The starting design was a nanobody modelled against methionine–tRNA ligase, the enzyme that attaches methionine to its tRNA.

Target sequence: MNNLQKNLTVSDFFKANINCGTIKKIEDFPEARNPSYKIWVDFGKELGIKQTAAQLTRVYSKNDLLGKQILAVTNFSSKRIAGFKSEFLTLGLDSDEGVVILQPERKVENGTRVY

Starting nanobody: QVQLQESGGGLVQAGGSLRLSCAASGSDLDLSKMGWYRQAPGKEREFVATIMWDGSTKYADSVKGRFTISRDNAKNTVYLQMNSLKPEDTAVYYCAVRDLWILSDLPGGAYWGQGTQVTVSS

Predicted starting complex, target first:
Amino acid sequence: MNNLQKNLTVSDFFKANINCGTIKKIEDFPEARNPSYKIWVDFGKELGIKQTAAQLTRVYSKNDLLGKQILAVTNFSSKRIAGFKSEFLTLGLDSDEGVVILQPERKVENGTRVY
Amino acid sequence: QVQLQESGGGLVQAGGSLRLSCAASGSDLDLSKMGWYRQAPGKEREFVATIMWDGSTKYADSVKGRFTISRDNAKNTVYLQMNSLKPEDTAVYYCAVRDLWILSDLPGGAYWGQGTQVTVSS
């Protein structure tokens, strides 16, 4: 696969379900090899609460994350991380100070689909 | 969990070449960032090169034009071709892998190899 994908279609873009959710619960994940959180995100009535693991303990405290909205790909098959089921791919960007999570610019309804 | 095994280090004269390899196992790495870092005695570990799952690359300025990173996704292996080696390239070279399925703020990557020594004599 080359560095550029050309001829992207609207159908291709919408194969990924990218949805907004709100972080409702966070726990430490001591079973993980690297410092990690377990997080639970409310993606609204249709998608419900989903869980994932994330290594966000360097830049973010639990209080920083609780209540934040995030953007995630919600339609991959789940993956297990140190025995913990991870049900979505959290979107983020690299930065000089670590990874930053993607958020809507202002609050939107949980489950809102990105276009 | 991901396990990394580096190889290919050694002693070489200035101007020479070496090719480092790092085999990754123990996880599905189809969405991963792999890279090389190095640490000279008495210095902090520094970035050398990274390559994404889609083949896109990034290099430290000090190695641009001399080093080439590549990967073989079928073998889960990343390579560093080092040409025109200089004594200042002397360091332990570490392979690192970041599984992008796990959003991570850890420096360099989530998993590290044990390192392979590269020594460039003048």
């Amino acid at each position: 696969m080359n560095n550029l994908q050309k001829n992207l279609t609207v159908s291709d873009f919408f194969k990924a379900n990218i949805n907004c959710g709100t972080i409702k619960k966070i726990e430490d994940f001591p079973e993980a090899r690297n410092p990690s959180y377990k997080i639970w995100v409310d993606f609204g009535k249709e998608l419900g609460i989903k869980q994932t693991a994330a290594q966000l303990t360097r830049v973010y405290s639990k209080n920083d994350l609780l209540g934040k909205q995030i953007l995630a790909v919600t339609n991959f098959s789940s993956k297990r991380i140190a025995g913990f089921k991870s049900e979505f791919l959290t979107l983020g960007l690299d930065s000089d100070e670590g990874v930053v999570i993607l958020q809507p610019e202002r609050k939107v309804e949980n489950g809102t689909r990105v276009y | 969990q991901v396990q990394l095994q580096e190889s290919g280090g050694g002693l070489v004269q200035a101007g020479g070449s070496l090719r480092l390899s790092c085999a990754a196992s123990g996880s599905d790495l189809d969405l991963s960032k792999m890279g090389w870092y190095r640490q000279a005695p008495g210095k902090e570990r520094e970035f050398v090169a990274t390559i994404m799952w889609d083949g896109s690359t990034k290099y430290a300025d000090s190695v641009k034009g001399r080093f080439t990173i590549s990967r073989d996704n079928a073998k889960n292996t990343v390579y560093l071709q080092m040409n025109s080696l200089k004594p200042e390239d002397t360091a332990v070279y570490y392979c690192a892998v970041r599984d992008l399925w796990i959003l991570s703020d850890l420096p360099g990557g989530a998993y590290w190899g044990q390192g392979t020594q590269v020594t460039v004599s003048s």

Residues are numbered sequentially along each chain, without an antibody numbering scheme. The nanobody bound mainly through its CDR3 loop. Its Trp101, Ile102 and Leu103 lay on a largely nonpolar stretch of the target, and the loop's backbone hydrogen-bonded to target Gln55. Around this center, binder Asp99 formed a salt bridge with target Lys79, while binder Lys33 and Arg98 paired with target Asp94.

All structures were predicted, and each binding outcome reflects a computed assessment of the interface, not a measurement. Each variant was built on, and compared with, the best design so far, called the template.

## Variant 1: position 31

Tyrosine was put in place of Leu31, a CDR1 residue that packed against target Leu89. Predicted binding was weaker, and no reliable pose emerged. The larger, more polar ring may have fitted poorly beside the target's leucine.

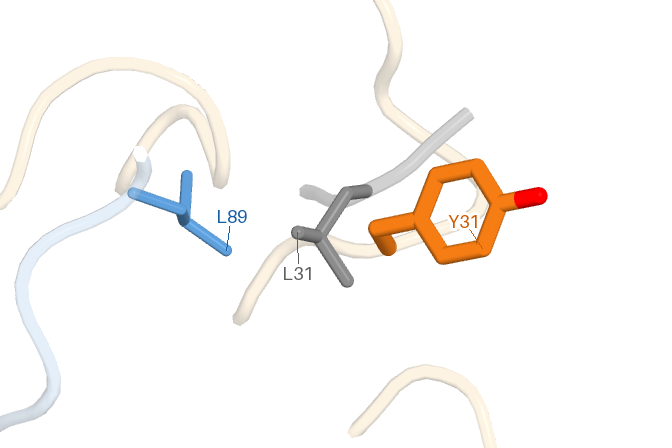
Tyrosine in place of Leu31 near target Leu89, with the old side chain gray, the new one orange and target residues blue. In every panel, a dashed line is a polar contact in that particular model; the discussion ignores those that don't recur across predictions.

## Variant 2: position 101

Leucine replaced Trp101, whose ring rested on target Phe76, Lys79 and Leu89. The mutation was computed to be unfavorable, and the nanobody could not be placed with confidence. Leucine is hydrophobic too, but was probably too small to cover the same surface.

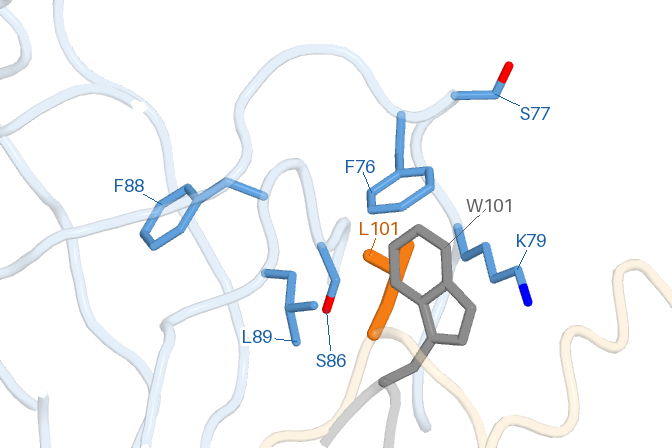
Leucine in place of Trp101, with target Phe76, Lys79, Phe88 and Leu89.

## Variant 3: position 54

In CDR2, tryptophan took the place of Asp54, which only grazed target Met1 and Asn3. Predicted binding was stronger, and this variant became the template. The tryptophan merely brushed target Asn2 and Asn3, while binder Leu103 and Asp105 lost their backbone-to-backbone hydrogen bonds with target Gln55. The contacts did not explain the gain.

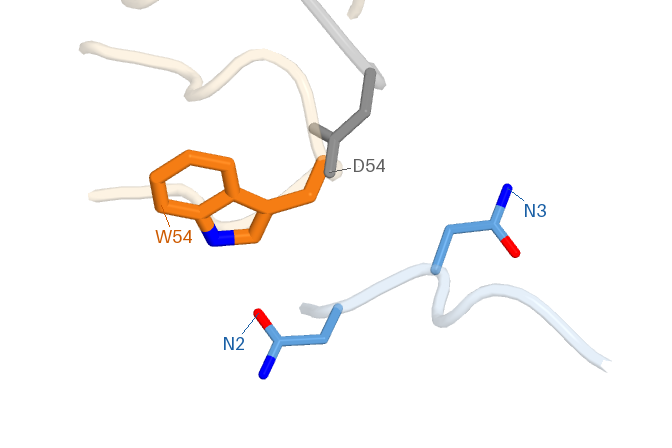
Tryptophan in place of Asp54, with target Asn2 and Asn3.

## Variant 4: position 105

Glycine was substituted for Asp105, a CDR3 residue that now lay near the like charge of target Asp94. Predicted binding was much weaker, with no dependable pose. Any relief of repulsion was apparently outweighed, perhaps because glycine made the loop too flexible.

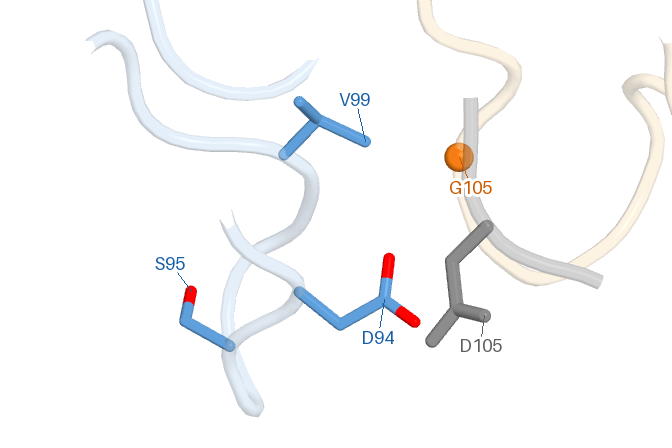
Glycine in place of Asp105, with target Asp94, Ser95 and Val99.

## Variant 5: position 28

Glycine replaced Asp28 in CDR1, where the backbone hydrogen-bonded to target Lys79. This was computed to be unfavorable. The glycine barely reached that lysine, suggesting that a side chain can help position a backbone bond. Losing a negative charge near the lysine may also have mattered.

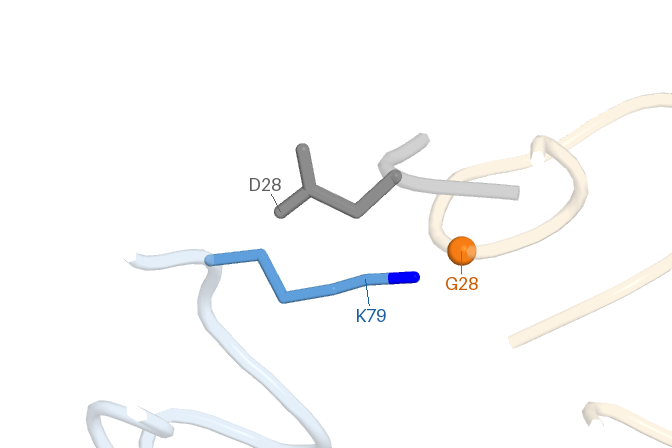
Glycine in place of Asp28 near target Lys79, with the old binder laid onto the new pose.

## Variant 6: positions 104, 106 and 108

Three CDR3 mutations came together: alanine in place of Ser104, phenylalanine in place of Leu106 and asparagine in place of Gly108. The serine had packed against and hydrogen-bonded to target Gln55, the leucine had no consistent contact, and the glycine skimmed target Asn34. The combination was computed to be favorable, and all three were carried forward.

Ala104 kept the packing on Gln55, Phe106 found no stable partner, and Asn108 lightly touched target Asn34 and Arg58. Nearby, binder Leu103 gained packing on target Ala54, and binder Asp105 packed on Arg58 and hydrogen-bonded to the backbone of target Val99. The loop may have seated better, though no single mutation could be credited.

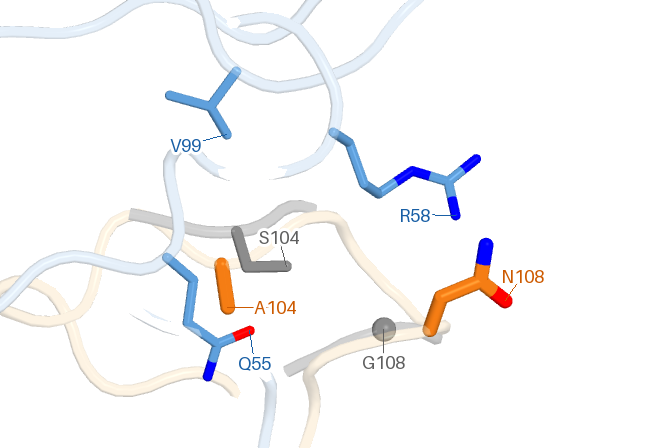
Alanine in place of Ser104 and asparagine in place of Gly108, with target Gln55, Arg58 and Val99.

## Variant 7: position 104

Isoleucine was tried in place of Ala104, which lay against target Gln55. Predicted binding weakened. The isoleucine still packed there, but two binder hydrogen bonds disappeared, from Ile102 to the Gln55 backbone and from Asp105 to the backbone of target Val99. The added bulk probably displaced its neighbors.

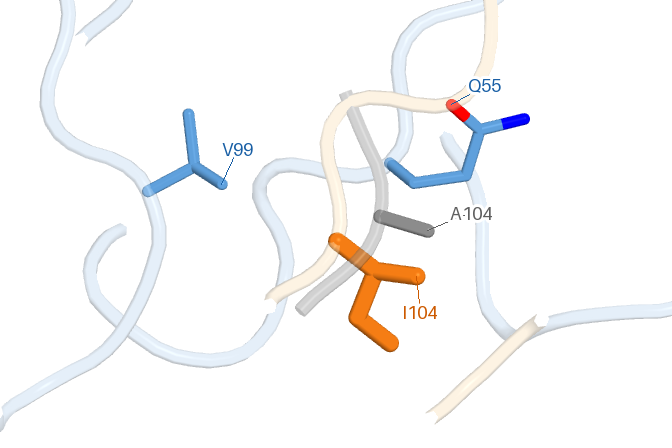
Isoleucine in place of Ala104, with target Gln55 and Val99.

## Variant 8: position 54

Aspartate was restored in place of Trp54, which had no persistent target contact. The reversal was computed to be unfavorable. Asp54 made a backbone hydrogen bond to target Asn2, but binder Ile102 and Asp105 lost their bonds to the backbone of target Gln55 and Val99. Tryptophan was thus preferred in two backgrounds, presumably through an indirect effect.

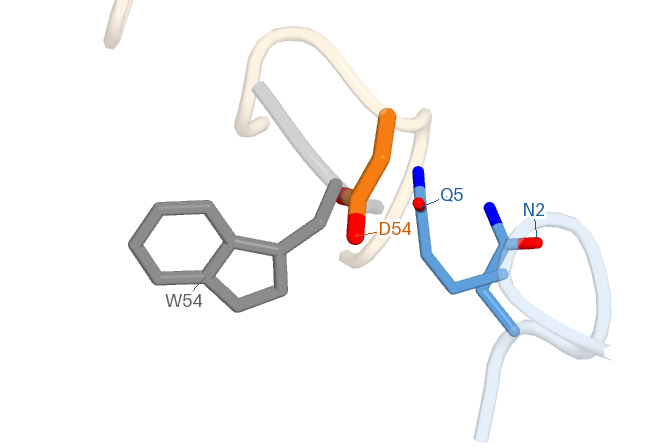
Aspartate in place of Trp54, with target Asn2 and Gln5.

## Variant 9: position 33

Arginine replaced Lys33 in CDR1, a residue by now only just touching target Asp94. Predicted binding was weaker. The arginine formed a salt bridge with Asp94, but binder Leu103 left target Ala54 and binder Asp105 lost its bond to target Val99. The new ion pair seemingly came at the expense of the CDR3 fit.

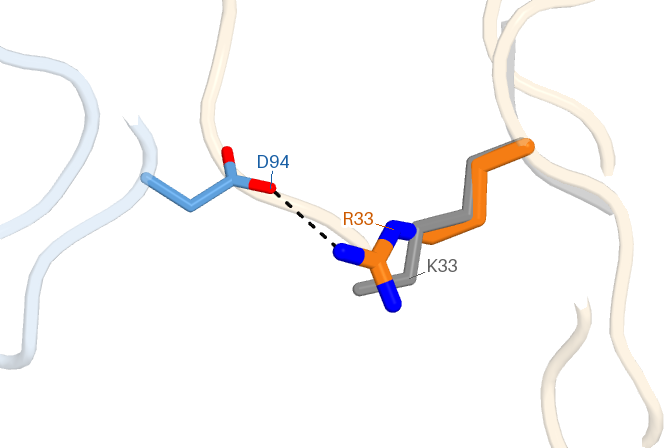
Arginine in place of Lys33, with target Asp94.

## Variant 10: position 100

Lysine was placed at Leu100, a CDR3 residue packed against target Leu89. The mutation was computed to be strongly unfavorable. Lysine hardly touched Leu89, binder Trp101 lost its packing on target Ser86 and Phe88, and the salt bridge from binder Asp30 to target Lys79 broke. New contacts at binder Ile102 and Leu103 did not compensate. A charged side chain probably suited this nonpolar spot poorly.

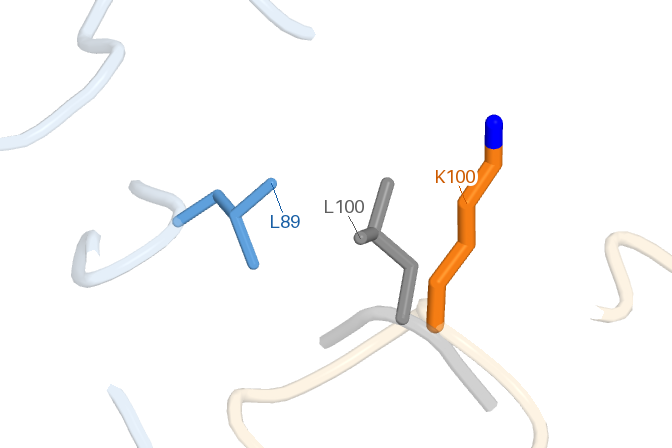
Lysine in place of Leu100, with target Leu89.

## Variant 11: positions 30, 104 and 109

This variant had methionine in place of Asp30, proline in place of Ala104 and methionine in place of Gly109. The old residues had, respectively, formed a salt bridge with target Lys79, packed on target Gln55 and made a backbone hydrogen bond to target Asn34. Predicted binding was far weaker.

The pose shifted, neither methionine held a contact, and the proline only grazed target Gln55 and Val99. Binder Leu103 also came away from target Ala54 and Leu56. Lost charge, a constrained backbone or added bulk could each have contributed.

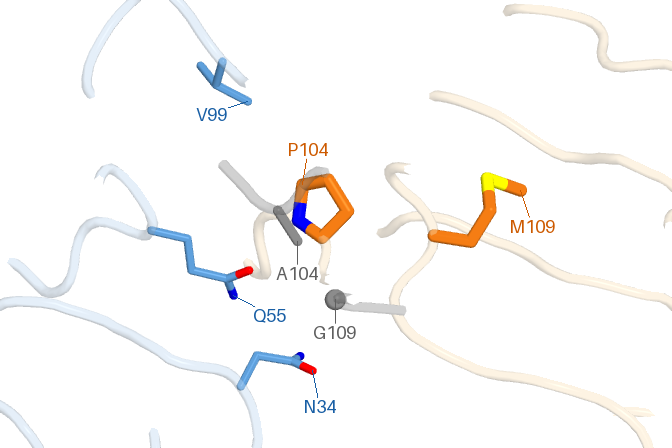
Proline in place of Ala104 and methionine in place of Gly109, with target Asn34, Gln55 and Val99.

## Variant 12: position 103

Glycine replaced Leu103, which nestled among target Ala54, Leu56, Thr90 and Val99. This was computed to be highly unfavorable. The nanobody shifted, the glycine scarcely touched target Gln55 and Val99, and the neighboring hydrogen bonds rearranged. The leucine had most likely anchored the loop by filling a nonpolar hollow.

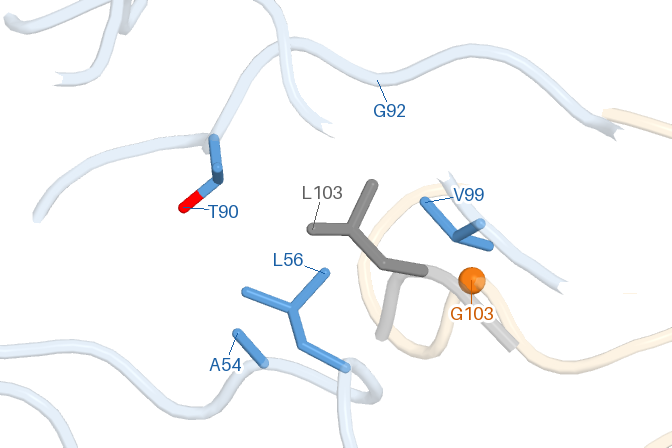
Glycine in place of Leu103, with target Ala54, Leu56, Thr90 and Val99.

## Variant 13: position 100

Isoleucine was put in place of Leu100, the residue resting on target Leu89. Predicted binding was much weaker. Like lysine before it, isoleucine made only glancing contact with Leu89. Hydrophobicity alone was evidently insufficient, and branching next to the backbone may have given the wrong shape.

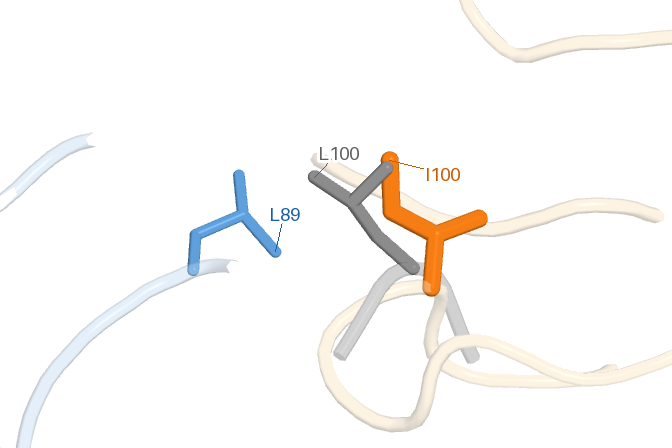
Isoleucine in place of Leu100, with target Leu89.

## Variant 14: position 104

Leucine took the place of Ala104, which packed on target Gln55. The change was computed to be unfavorable. The leucine packed on target Asn34 instead, and although binder Leu103 gained contacts with Gln55, binder Ile102 lost its backbone bond there. Binder Asp105 gave up a salt bridge with target Arg58 and approached the like-charged target Asp94. As with isoleucine, a larger side chain appeared to disturb the loop.

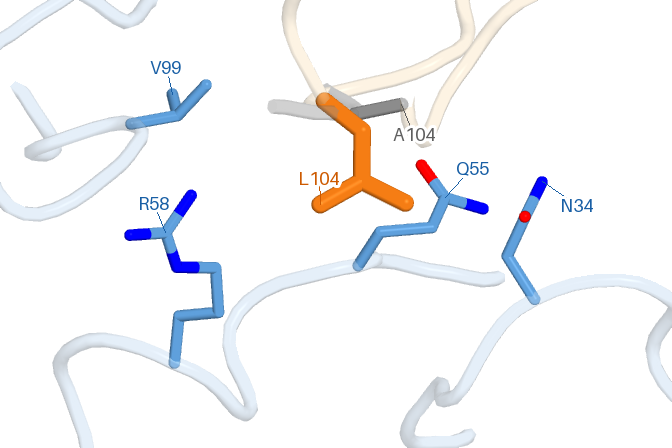
Leucine in place of Ala104, with target Asn34, Gln55, Arg58 and Val99.

## Variant 15: position 101

Glutamine replaced Trp101, which in this template covered target Phe76, Lys79, Ser86, Phe88 and Leu89. Predicted binding fell sharply. Glutamine packed on target Lys79 and Ile81 and made a backbone hydrogen bond to Ser86, but left both phenylalanines and Leu89. Binder Asp99 also lost its salt bridge with Lys79. Together with the leucine result, this suggested a need for a broad aromatic ring.

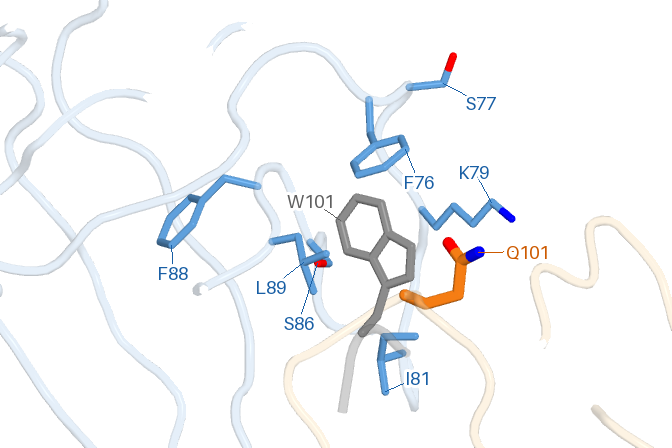
Glutamine in place of Trp101, with target Phe76, Lys79, Ile81, Ser86, Phe88 and Leu89.

## Variant 16: positions 100, 105 and 111

Isoleucine in place of Leu100 was combined with tyrosine in place of Asp105 and tryptophan in place of Tyr111. Leu100 had packed on target Leu89, and Tyr111 on target Arg33. Asp105 had packed on target Arg58 and Gly98, with a salt bridge to Arg58 and a hydrogen bond to the backbone of target Val99. The set was computed to be strongly unfavorable.

All three new residues kept the packing, but tyrosine made neither polar bond. That loss was a plausible cause, although isoleucine at position 100 had already been very costly alone.

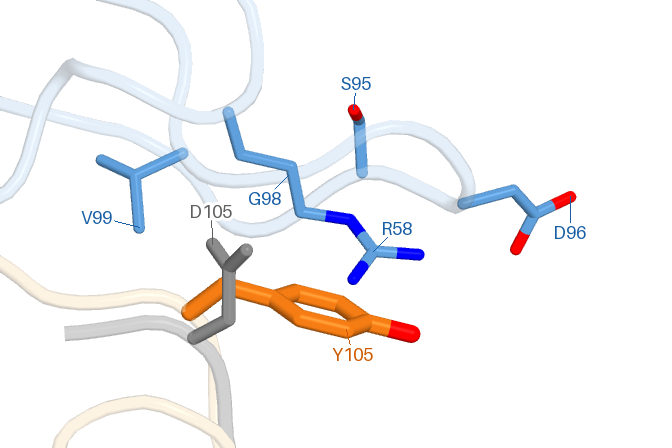
Tyrosine in place of Asp105, with target Arg58, Asp96, Gly98 and Val99.

## Variant 17: positions 30, 102 and 109

Glutamine replaced Asp30, lysine replaced Ile102 and glutamine replaced Gly109. Asp30 had paired with target Lys79, Ile102 had packed on target Gln55 and bonded to its backbone, and Gly109 had made a backbone bond to target Asn34. Predicted binding was far weaker, and no trustworthy pose was found. A charge amid the nonpolar CDR3 residues may have been harmful, but the three effects could not be separated.

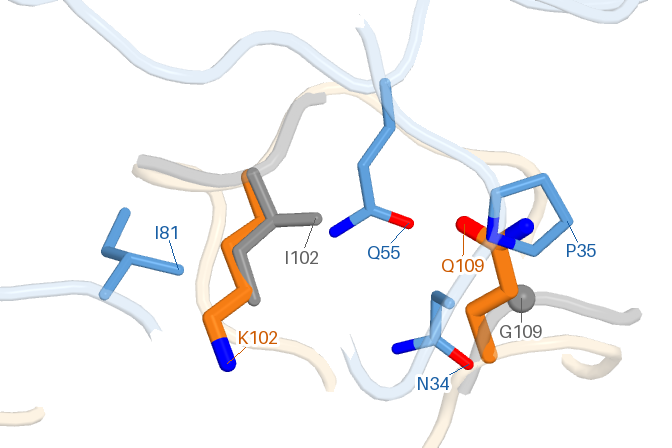
Lysine in place of Ile102 and glutamine in place of Gly109, with target Asn34, Pro35, Gln55 and Ile81.

## Variant 18: position 98

Glycine was put in place of Arg98, which formed a salt bridge with target Asp94 from the base of CDR3. Predicted binding was stronger, and the mutation was kept. The glycine had no lasting contact, and the binder also lost Asp30's salt bridge with target Lys79 and Leu100's packing on target Leu89. However, binder Ile102 gained packing on target Ala53, while binder Asp105 gained a backbone bond to target Gln55 and packing on target Val99. Removing the long side chain may have let the loop settle more closely.

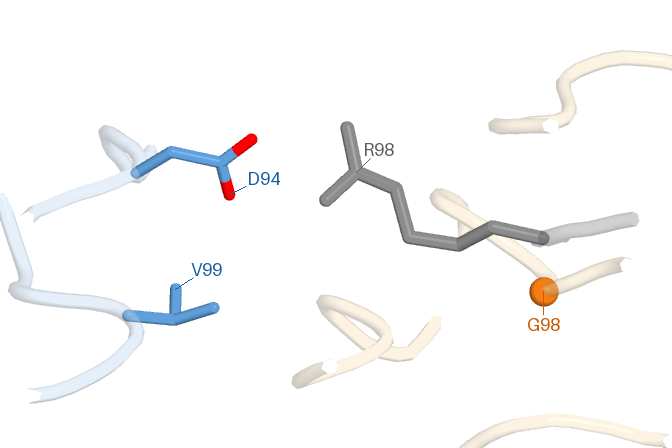
Glycine in place of Arg98, with target Asp94 and Val99.

## The resulting design

Variant 18 was the best design overall, with a confidently modelled interface and far stronger predicted binding than the start. It carried Trp54, Gly98, Ala104, Phe106 and Asn108.

Final nanobody: QVQLQESGGGLVQAGGSLRLSCAASGSDLDLSKMGWYRQAPGKEREFVATIMWWGSTKYADSVKGRFTISRDNAKNTVYLQMNSLKPEDTAVYYCAVGDLWILADFPNGAYWGQGTQVTVSS

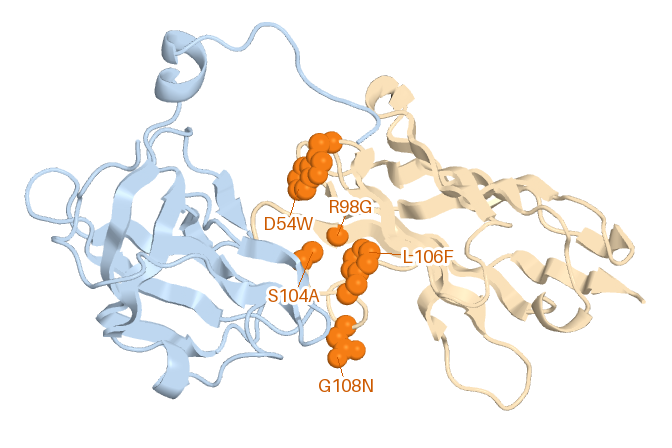
The whole final complex, with the target pale blue, the binder pale orange and side chains that differ from the start as orange spheres.

The predictions favored an interface built on CDR3. Binder position 101 needed tryptophan's broad ring over target Phe76, Lys79, Ile81, Phe88 and Leu89, and position 103 needed a nonpolar side chain, here leucine, against target Leu56, Thr90 and Val99. Between them, Ile102 packed on the target and bonded to its Gln55 backbone. Small alanine suited position 104, and aspartate suited position 105, opposite target Arg58.

Around this core, the predictions preferred the binder's Leu31 beside target Leu89, its Lys33 by target Asp94, and its Asp28. They also favored Leu100, Trp54 and Gly98 in the binder, although none held a steady target contact in the final model.

The changes to avoid were shrinking the anchors at 101 and 103, adding bulk at 104, putting glycine at 105 and replacing Leu100 with lysine or isoleucine. Salt bridges alone were a poor guide: a binder arginine paired with target Asp94 was disfavored at both 33 and 98, probably because the seating of CDR3 mattered more.